# Antibody Fv design against Fis

The target was the DNA-binding protein Fis from Gammaproteobacteria.

Target sequence: MASLEEMELDKHRETLRQDIDKLVDKYLREIEWSVPDVDEQRARELILAEIEQHVKTLRGGSSLTA

Starting heavy (HC) and light (LC) variable domains, each numbered sequentially: VH: QVQLLESGGKLVKPGGSLRLSCAASGFTDNNYRQIWIRQAPGKGLEWISYIGALSDQIIYADSLMGRFTISRDNAKNSLYLQMNSLRTEDTAVYYCARYKPPILIGGLLTPLQFHWGQGTLVTVSS VL: DIVMTQSPLSLPVTPGEPASISCRSSQSLLFSNGKNYLEWYLQKPGQSPQLLIYLASNRASGVPDRFSGSGSGTDFTLKISRVEAEDAGVYYCMQRLSPKLTFGGGTKVEIK

This is the structural model for those sequences.
Amino acid sequence: MASLEEMELDKHRETLRQDIDKLVDKYLREIEWSVPDVDEQRARELILAEIEQHVKTLRGGSSLTA
Amino acid sequence: QVQLLESGGKLVKPGGSLRLSCAASGFTDNNYRQIWIRQAPGKGLEWISYIGALSDQIIYADSLMGRFTISRDNAKNSLYLQMNSLRTEDTAVYYCARYKPPILIGGLLTPLQFHWGQGTLVTVSS
Amino acid sequence: DIVMTQSPLSLPVTPGEPASISCRSSQSLLFSNGKNYLEWYLQKPGQSPQLLIYLASNRASGVPDRFSGSGSGTDFTLKISRVEAEDAGVYYCMQRLSPKLTFGGGTKVEIK
Repeated sequence: MASLEEMELDKHRETLRQDIDKLVDKYLREIEWSVPDVDEQRARELILAEIEQHVKTLRGGSSLTA
Repeated sequence: QVQLLESGGKLVKPGGSLRLSCAASGFTDNNYRQIWIRQAPGKGLEWISYIGALSDQIIYADSLMGRFTISRDNAKNSLYLQMNSLRTEDTAVYYCARYKPPILIGGLLTPLQFHWGQGTLVTVSS
Repeated sequence: DIVMTQSPLSLPVTPGEPASISCRSSQSLLFSNGKNYLEWYLQKPGQSPQLLIYLASNRASGVPDRFSGSGSGTDFTLKISRVEAEDAGVYYCMQRLSPKLTFGGGTKVEIK
């Protein structure tokens, strides 16, 4: 049996995934515009790594030190 | 081994619309910037539109004045150009092309990969 | 937009002789990484263009070493050390510093 939180999140999972895709695309466009020889696949991997690092920070509660 | 093939060019009247397609085959990934370039009969090359490789960055030549729309469908390995409000000066061979920039791998610079299609003729005439 | 100006417009050449084509840009093509974002293409009669030189001076795969590119900033040159009959066609320079790619007007090389 899924929790109430899981059941409510289920209504939004597709939108959440789409928002992450848009966030990644936003920064790909910025880098692509500024750098003529950007490797977009490598840039995408770097953006994803930065997002992953920040998610780890958010889950670690480090915002309390701000 | 790799191939780009344009289709959809034909005779249309001024003010008309036409959609061009570009089918890609033999490519191993989608990490290419994609462009449309045209060449009027007896004239030079003119870039007209750009779409980013993995991004949805879209850019048009100012001379198009909002009349053309580029799009892609990665699942079908296809690039499209929707042309509206066509004018006689739009008469040209339309090429699709794609390129992957040089990158450093292990201290060696990879070559620019720049691939052209065969072109499709669009004639705008009364 | 970056304007590309080629000269000459037409270049008749005797087989075996050298040829030189000039390209100038309205602004520097030298990026902060030390590279010049200029390419050279050849369009043989009835064919699509093919890449000859990228980043001002690098020969593309399969391009003979009689082709060389040079220059920096706003002034670039393509040289053919000994022209062969198969080199006939229209040569274009193109800048790739901006995603708004722009081409020179072309230089028609004719074998006389």

Every structure here was computed, and every binding outcome was inferred from those structures without measurement.

## 1. HC S55D

HC S55, in CDR-H2, lay against target L28 and hydrogen-bonded to E32 and, through its backbone, to E40. The mutation was predicted to be damaging, so the starting design remained the running best. The mutant could not be placed reliably on the target, probably because the new carboxylate was repelled by those glutamates.

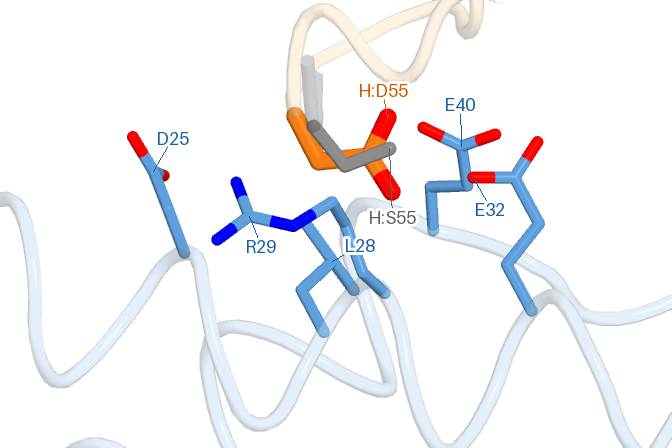
HC S55D near target L28, E32 and E40, with the old side chain gray, the new one orange and target residues blue. These views use one predicted model apiece and draw its polar contacts as dashes; the text follows the consensus of the predictions, so the two can differ.

## 2. HC R33K, HC Q57N, LC L97F

HC R33, in CDR-H1, formed a salt bridge with target E40 and hydrogen bonds to the backbone of P36 and V38. HC Q57 (CDR-H2) rested on R29 and E32, while LC L97 (CDR-L3) only grazed P36. Predicted binding was reduced, and the mutant was dropped. Its binding geometry was uncertain, and no single mutation could be blamed.

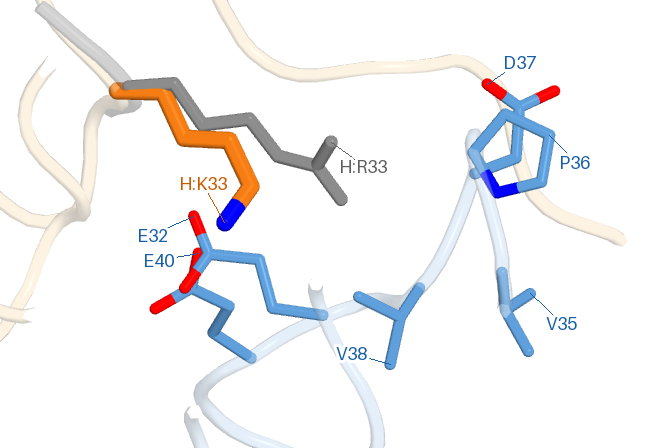
HC R33K overlaid on the earlier pose, with target P36, V38 and E40.

## 3. HC Y50R, LC F31Y

HC Y50, in CDR-H2, both contacted and hydrogen-bonded to target E32, and LC F31, in CDR-L1, leaned on P36. This mutant was a poorer predicted binder and was not kept. No dependable pose emerged. Arginine could in principle pair with E32, but it may have been a poor substitute for the flat ring; the LC mutation could also have contributed.

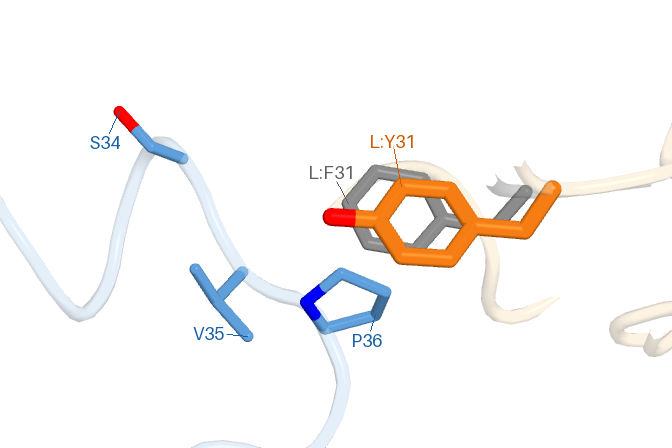
LC F31Y overlaid on the earlier pose, with target S34, V35 and P36.

## 4. HC R33I, HC P101R

HC R33 held target E40 and the loop backbone before it, while HC P101, in CDR-H3, sat against D37. The pair was predicted to destabilize the complex and was discarded. The mutant had no trustworthy placement. Isoleucine can supply neither the charge nor the side-chain hydrogen bonds of R33, and an arginine at HC 101 evidently did not compensate.

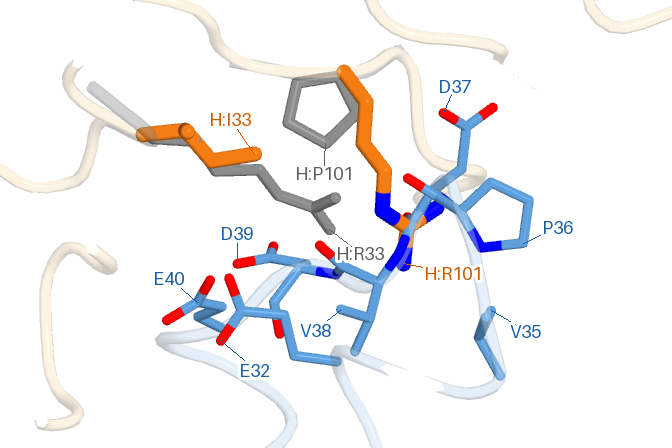
HC P101R and R33I overlaid on the earlier pose, with target P36, D37, V38 and E40.

## 5. HC G52K, LC Y37H

HC G52, in CDR-H2, made glancing contact with target E32 and E40. LC Y37, in CDR-L1, covered P36 and D37 and hydrogen-bonded to D37. Predicted affinity was lower, leaving the running best unchanged. The pose was unresolved. Lysine may have needed more room than glycine left, or histidine may have been too short to reach D37.

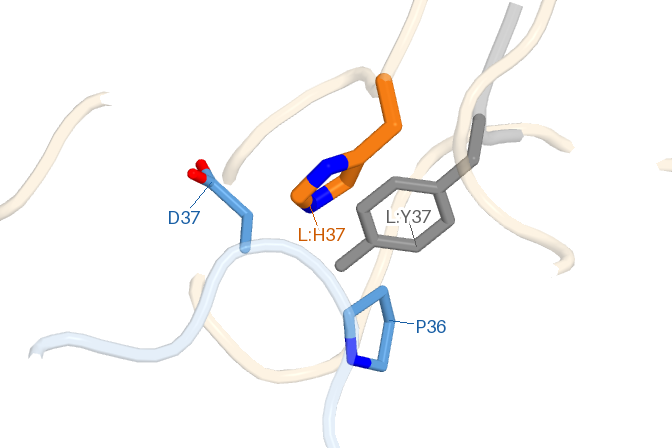
LC Y37H beside target P36 and D37.

## 6. HC D56N

HC D56, in CDR-H2, made a salt bridge with target R29 and a backbone hydrogen bond to D25, but its charge also lay close to that of D25. The mutation was predicted to be advantageous, and the mutant became the running best. N56 kept the backbone bond and gave up the salt bridge. Relieving repulsion on this acidic surface apparently mattered more than pairing with R29.

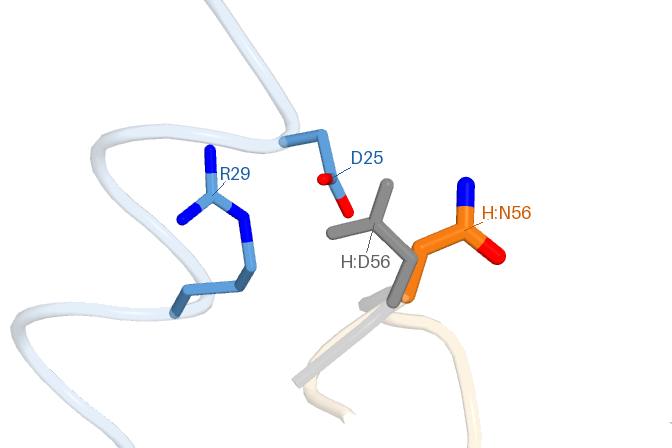
HC D56N with target D25 and R29.

## 7. HC Q57M, HC L104Y

HC Q57 lay across target R29 and E32 and hydrogen-bonded to the R29 backbone. HC L104, in CDR-H3, had no persistent contact. Predicted binding improved, and both mutations were carried forward.

M57 lost the hydrogen bond but extended its contacts to W33, while Y104 still made no lasting contact. HC N56 took over the L28 and E32 contacts from HC S55, which also lost its bond to E40, and LC K100 reached W33. Flexible, nonpolar methionine against the tryptophan was a plausible source of the gain, though it was not tested alone.

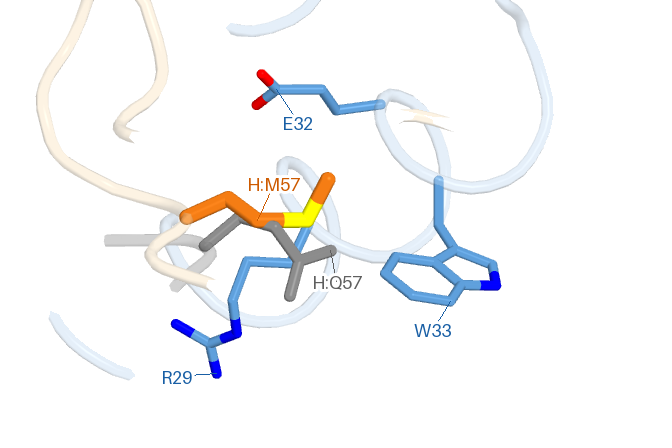
HC Q57M with target R29, E32 and W33.

## 8. HC I59P, LC P99H

HC I59 (CDR-H2) and LC P99 (CDR-L3) both pressed against target W33. The result was a poorer predicted binder, which was set aside. H99 stayed on W33 and added a hydrogen bond to the E32 backbone, but P59 lost contact with the target. HC R33 lost its E40 salt bridge, and the L28 and E32 contacts passed back from HC N56 to S55. Thinner cover of W33 and the missing salt bridge may have outweighed the new bond.

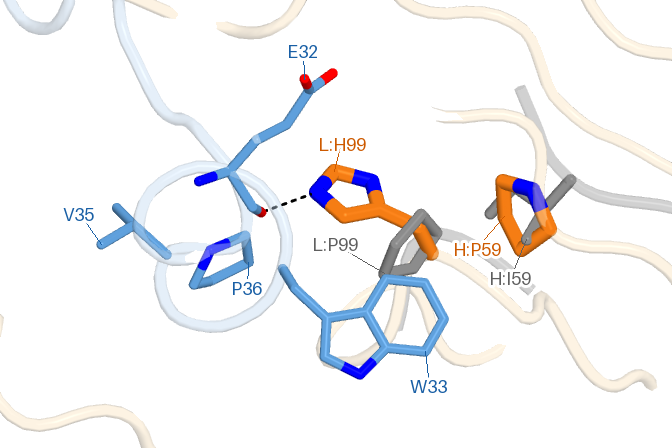
LC P99H and HC I59P near target E32 and W33.

## 9. HC R33K, HC N56G, LC F31Y

In the running best, HC R33 engaged target E40 and the P36 and V38 backbone. HC N56 touched L28 and hydrogen-bonded to E32, and LC F31 lay over V35 and P36. Together the mutations were predicted to be damaging, and the mutant was not adopted.

K33 formed salt bridges with E32 and E40 but lost the backbone bonds. Y31 kept P36 and traded V35 for a hydrogen bond to the S34 backbone. G56 made no stable contact, although HC S55 picked up L28, E32 and E40. A looser hold on the target loop or a more flexible CDR-H2 could have explained the loss.

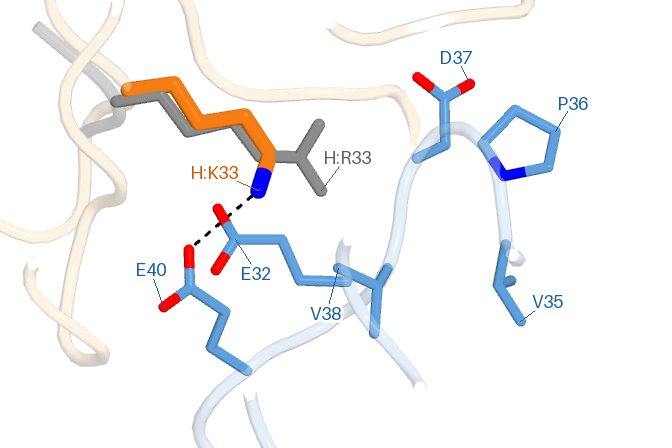
HC R33K with target E32, P36, V38 and E40.

## 10. LC L97M

LC L97 only brushed target P36. Methionine was predicted to be tolerated, with binding essentially unchanged, and the running best kept its leucine. M97 touched P36 just as lightly, suggesting that this swap at the edge of the interface mattered little.

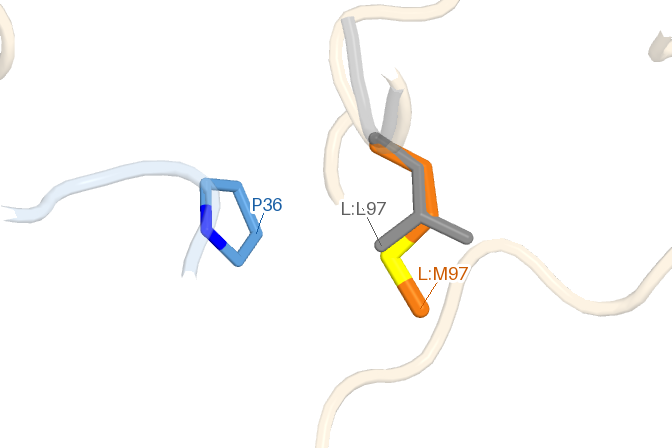
LC L97M next to target P36.

## 11. HC N31T, HC G52R, LC Y37L

HC N31, in CDR-H1, grazed target Q41, and HC G52 grazed E32. LC Y37 covered P36 and D37 and hydrogen-bonded to the latter. Predicted affinity was much lower, and the mutant was rejected. It had no reliable pose. As in mutant 5, a long side chain replaced G52 while Y37 was removed, so crowding and loss of the D37 bond could not be told apart.

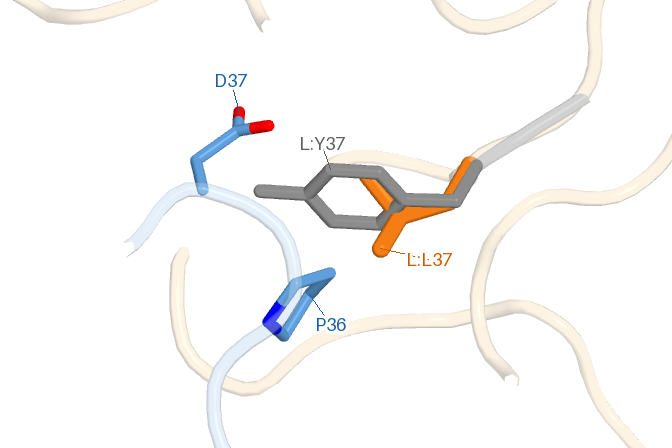
LC Y37L overlaid on the earlier pose, with target P36 and D37.

## 12. HC P101K, LC F31V

HC P101 rested on target D37, and LC F31 on V35 and P36. These mutations were predicted to destabilize the complex severely and were not retained. The binding mode was left uncertain. Valine probably covered less of the loop than the ring had, and lysine, like arginine earlier, may have fitted poorly at HC 101 despite the nearby acids.

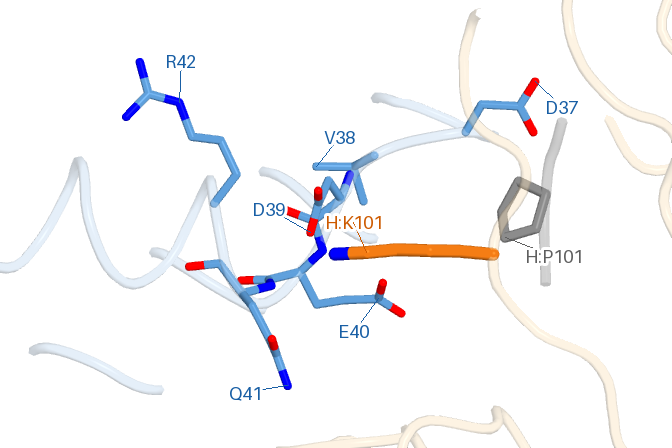
HC P101K overlaid on the earlier pose, with target D37, D39 and E40.

## 13. HC P101V, LC L97I

HC P101 contacted target D37, while LC L97 skimmed P36. This mutant was a better predicted binder and became the running best. V101 and I97 made the same contacts as their predecessors. Elsewhere, HC N31 gained a hydrogen bond to Q41, HC R33 a salt bridge with E32, and HC L54 a contact with L28. A small adjustment in how the Fv sat may have been responsible, but neither mutation could be credited alone.

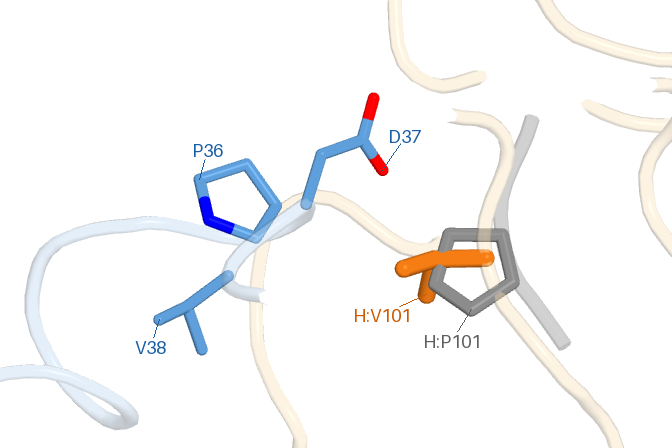
HC P101V with target P36, D37 and V38.

## 14. HC R33K, HC I58K, LC P99L

HC R33 now bridged target E32 and E40 and hydrogen-bonded to the P36 and V38 backbone. HC I58, in CDR-H2, had no regular contact, and LC P99 touched W33. The combination was predicted to stabilize the complex, and all three mutations entered the running best.

K33 kept both salt bridges and the V38 bond, K58 made no steady contact, and L99 spread over E32 as well as W33. HC N31 bonded to D39 and switched its Q41 bond to the backbone, HC Y50 gained packing against E32, and HC L54 and N56 left L28. Leucine's wider reach and extra positive charge near an acidic target may have helped. R33K had also appeared in two poorer predicted binders, so its own effect remained unclear.

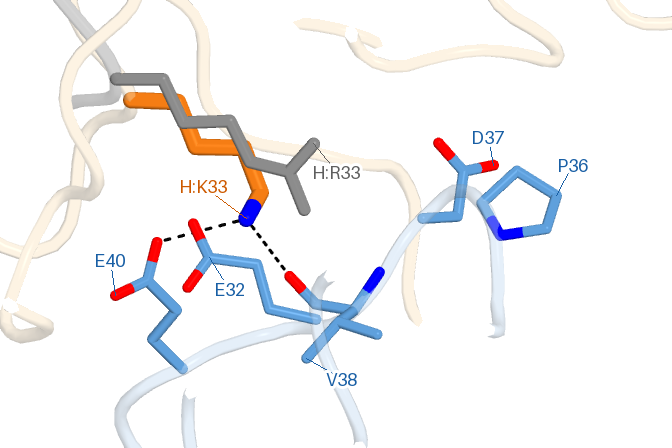
HC R33K with target E32, V38 and E40.

## 15. HC N31V, HC S55T

HC N31 touched target Q41 and hydrogen-bonded to its backbone and to D39. HC S55 was again contacting L28 and bonding to E32 and E40. Predicted binding was sharply reduced, so the running best stood.

V31, with no polar side chain, merely grazed Q41. T55 kept L28 and E32 and added R29, but lost the backbone bond to E40. HC K33 also lost V38, and HC N56 lost D25. The missing amide and a CDR-H2 displaced by threonine's methyl group were both plausible causes.

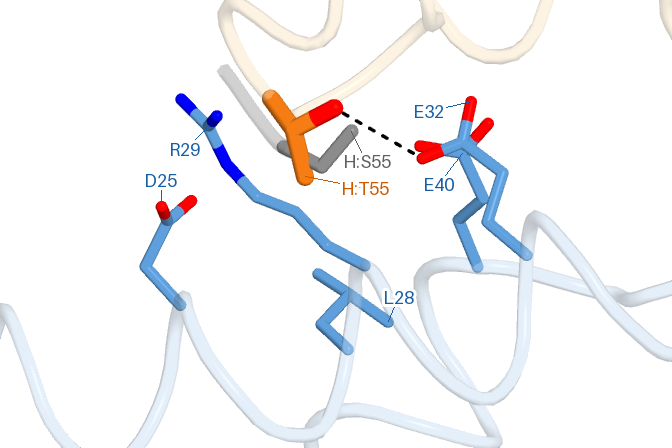
HC S55T with target L28, R29, E32 and E40.

## 16. HC A53S, LC Y37F

HC A53, in CDR-H2, hydrogen-bonded through its backbone to target E40. LC Y37 still lay on P36 and D37 and bonded to D37. The mutant was a far poorer predicted binder and was abandoned. No convincing pose was obtained. Phenylalanine kept the ring but lacked the hydroxyl, which pointed to the D37 bond, although serine might also have disturbed CDR-H2.

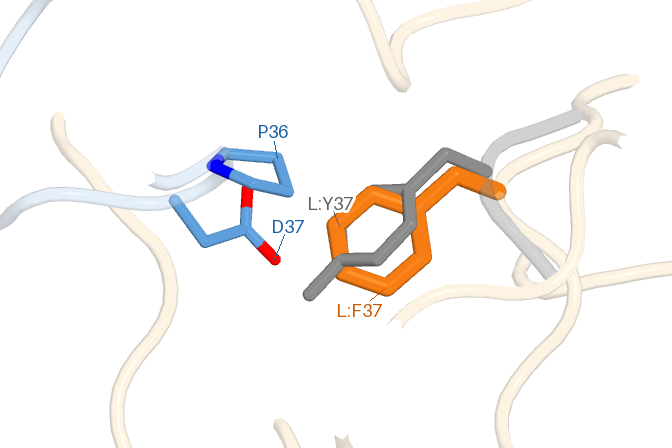
LC Y37F overlaid on the earlier pose, with target P36 and D37.

## The best design and what the target wants

Mutant 14 was the best overall, with a confidently modelled interface and far better predicted binding than the start. It carried HC R33K, D56N, Q57M, I58K, P101V and L104Y, with LC L97I and P99L.

Final sequences: VH: QVQLLESGGKLVKPGGSLRLSCAASGFTDNNYKQIWIRQAPGKGLEWISYIGALSNMKIYADSLMGRFTISRDNAKNSLYLQMNSLRTEDTAVYYCARYKVPIYIGGLLTPLQFHWGQGTLVTVSS VL: DIVMTQSPLSLPVTPGEPASISCRSSQSLLFSNGKNYLEWYLQKPGQSPQLLIYLASNRASGVPDRFSGSGSGTDFTLKISRVEAEDAGVYYCMQRISLKLTFGGGTKVEIK

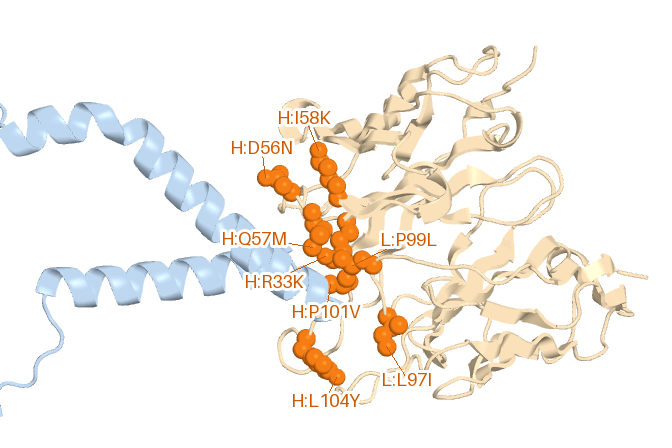
The final complex, with the target pale blue, the binder pale orange and side chains that differ from the start as orange spheres.

The predictions favored meeting the target's acidic residues with well-placed positive charges and hydrogen-bond donors. HC 33 suited lysine or arginine between E32 and E40, and LC R96 paired with D37. Tyrosines at HC 50 and LC 37 bonded to E32 and D37, while HC N31 reached D39 and Q41. The backbone of HC 53–55 held E40, with serine preferred at 55 and neutral asparagine at 56, beside D25.

Nonpolar side chains were favored around target W33, supplied by HC M57, HC I59 and LC L99. Along the target loop, LC F31 covered V35 and P36, and compact HC V101 lay against D37 and D39, with HC I103 reaching D39 and R42.

The clearest thing to avoid was aspartate at HC 55 or 56. Every mutant that replaced LC Y37 or F31, or put a long basic side chain at HC 50, 52 or 101, was also a poorer predicted binder, though those mutations were only tested in combination. Even on this acidic surface, the predictions appeared to favor positive charge only where it fitted.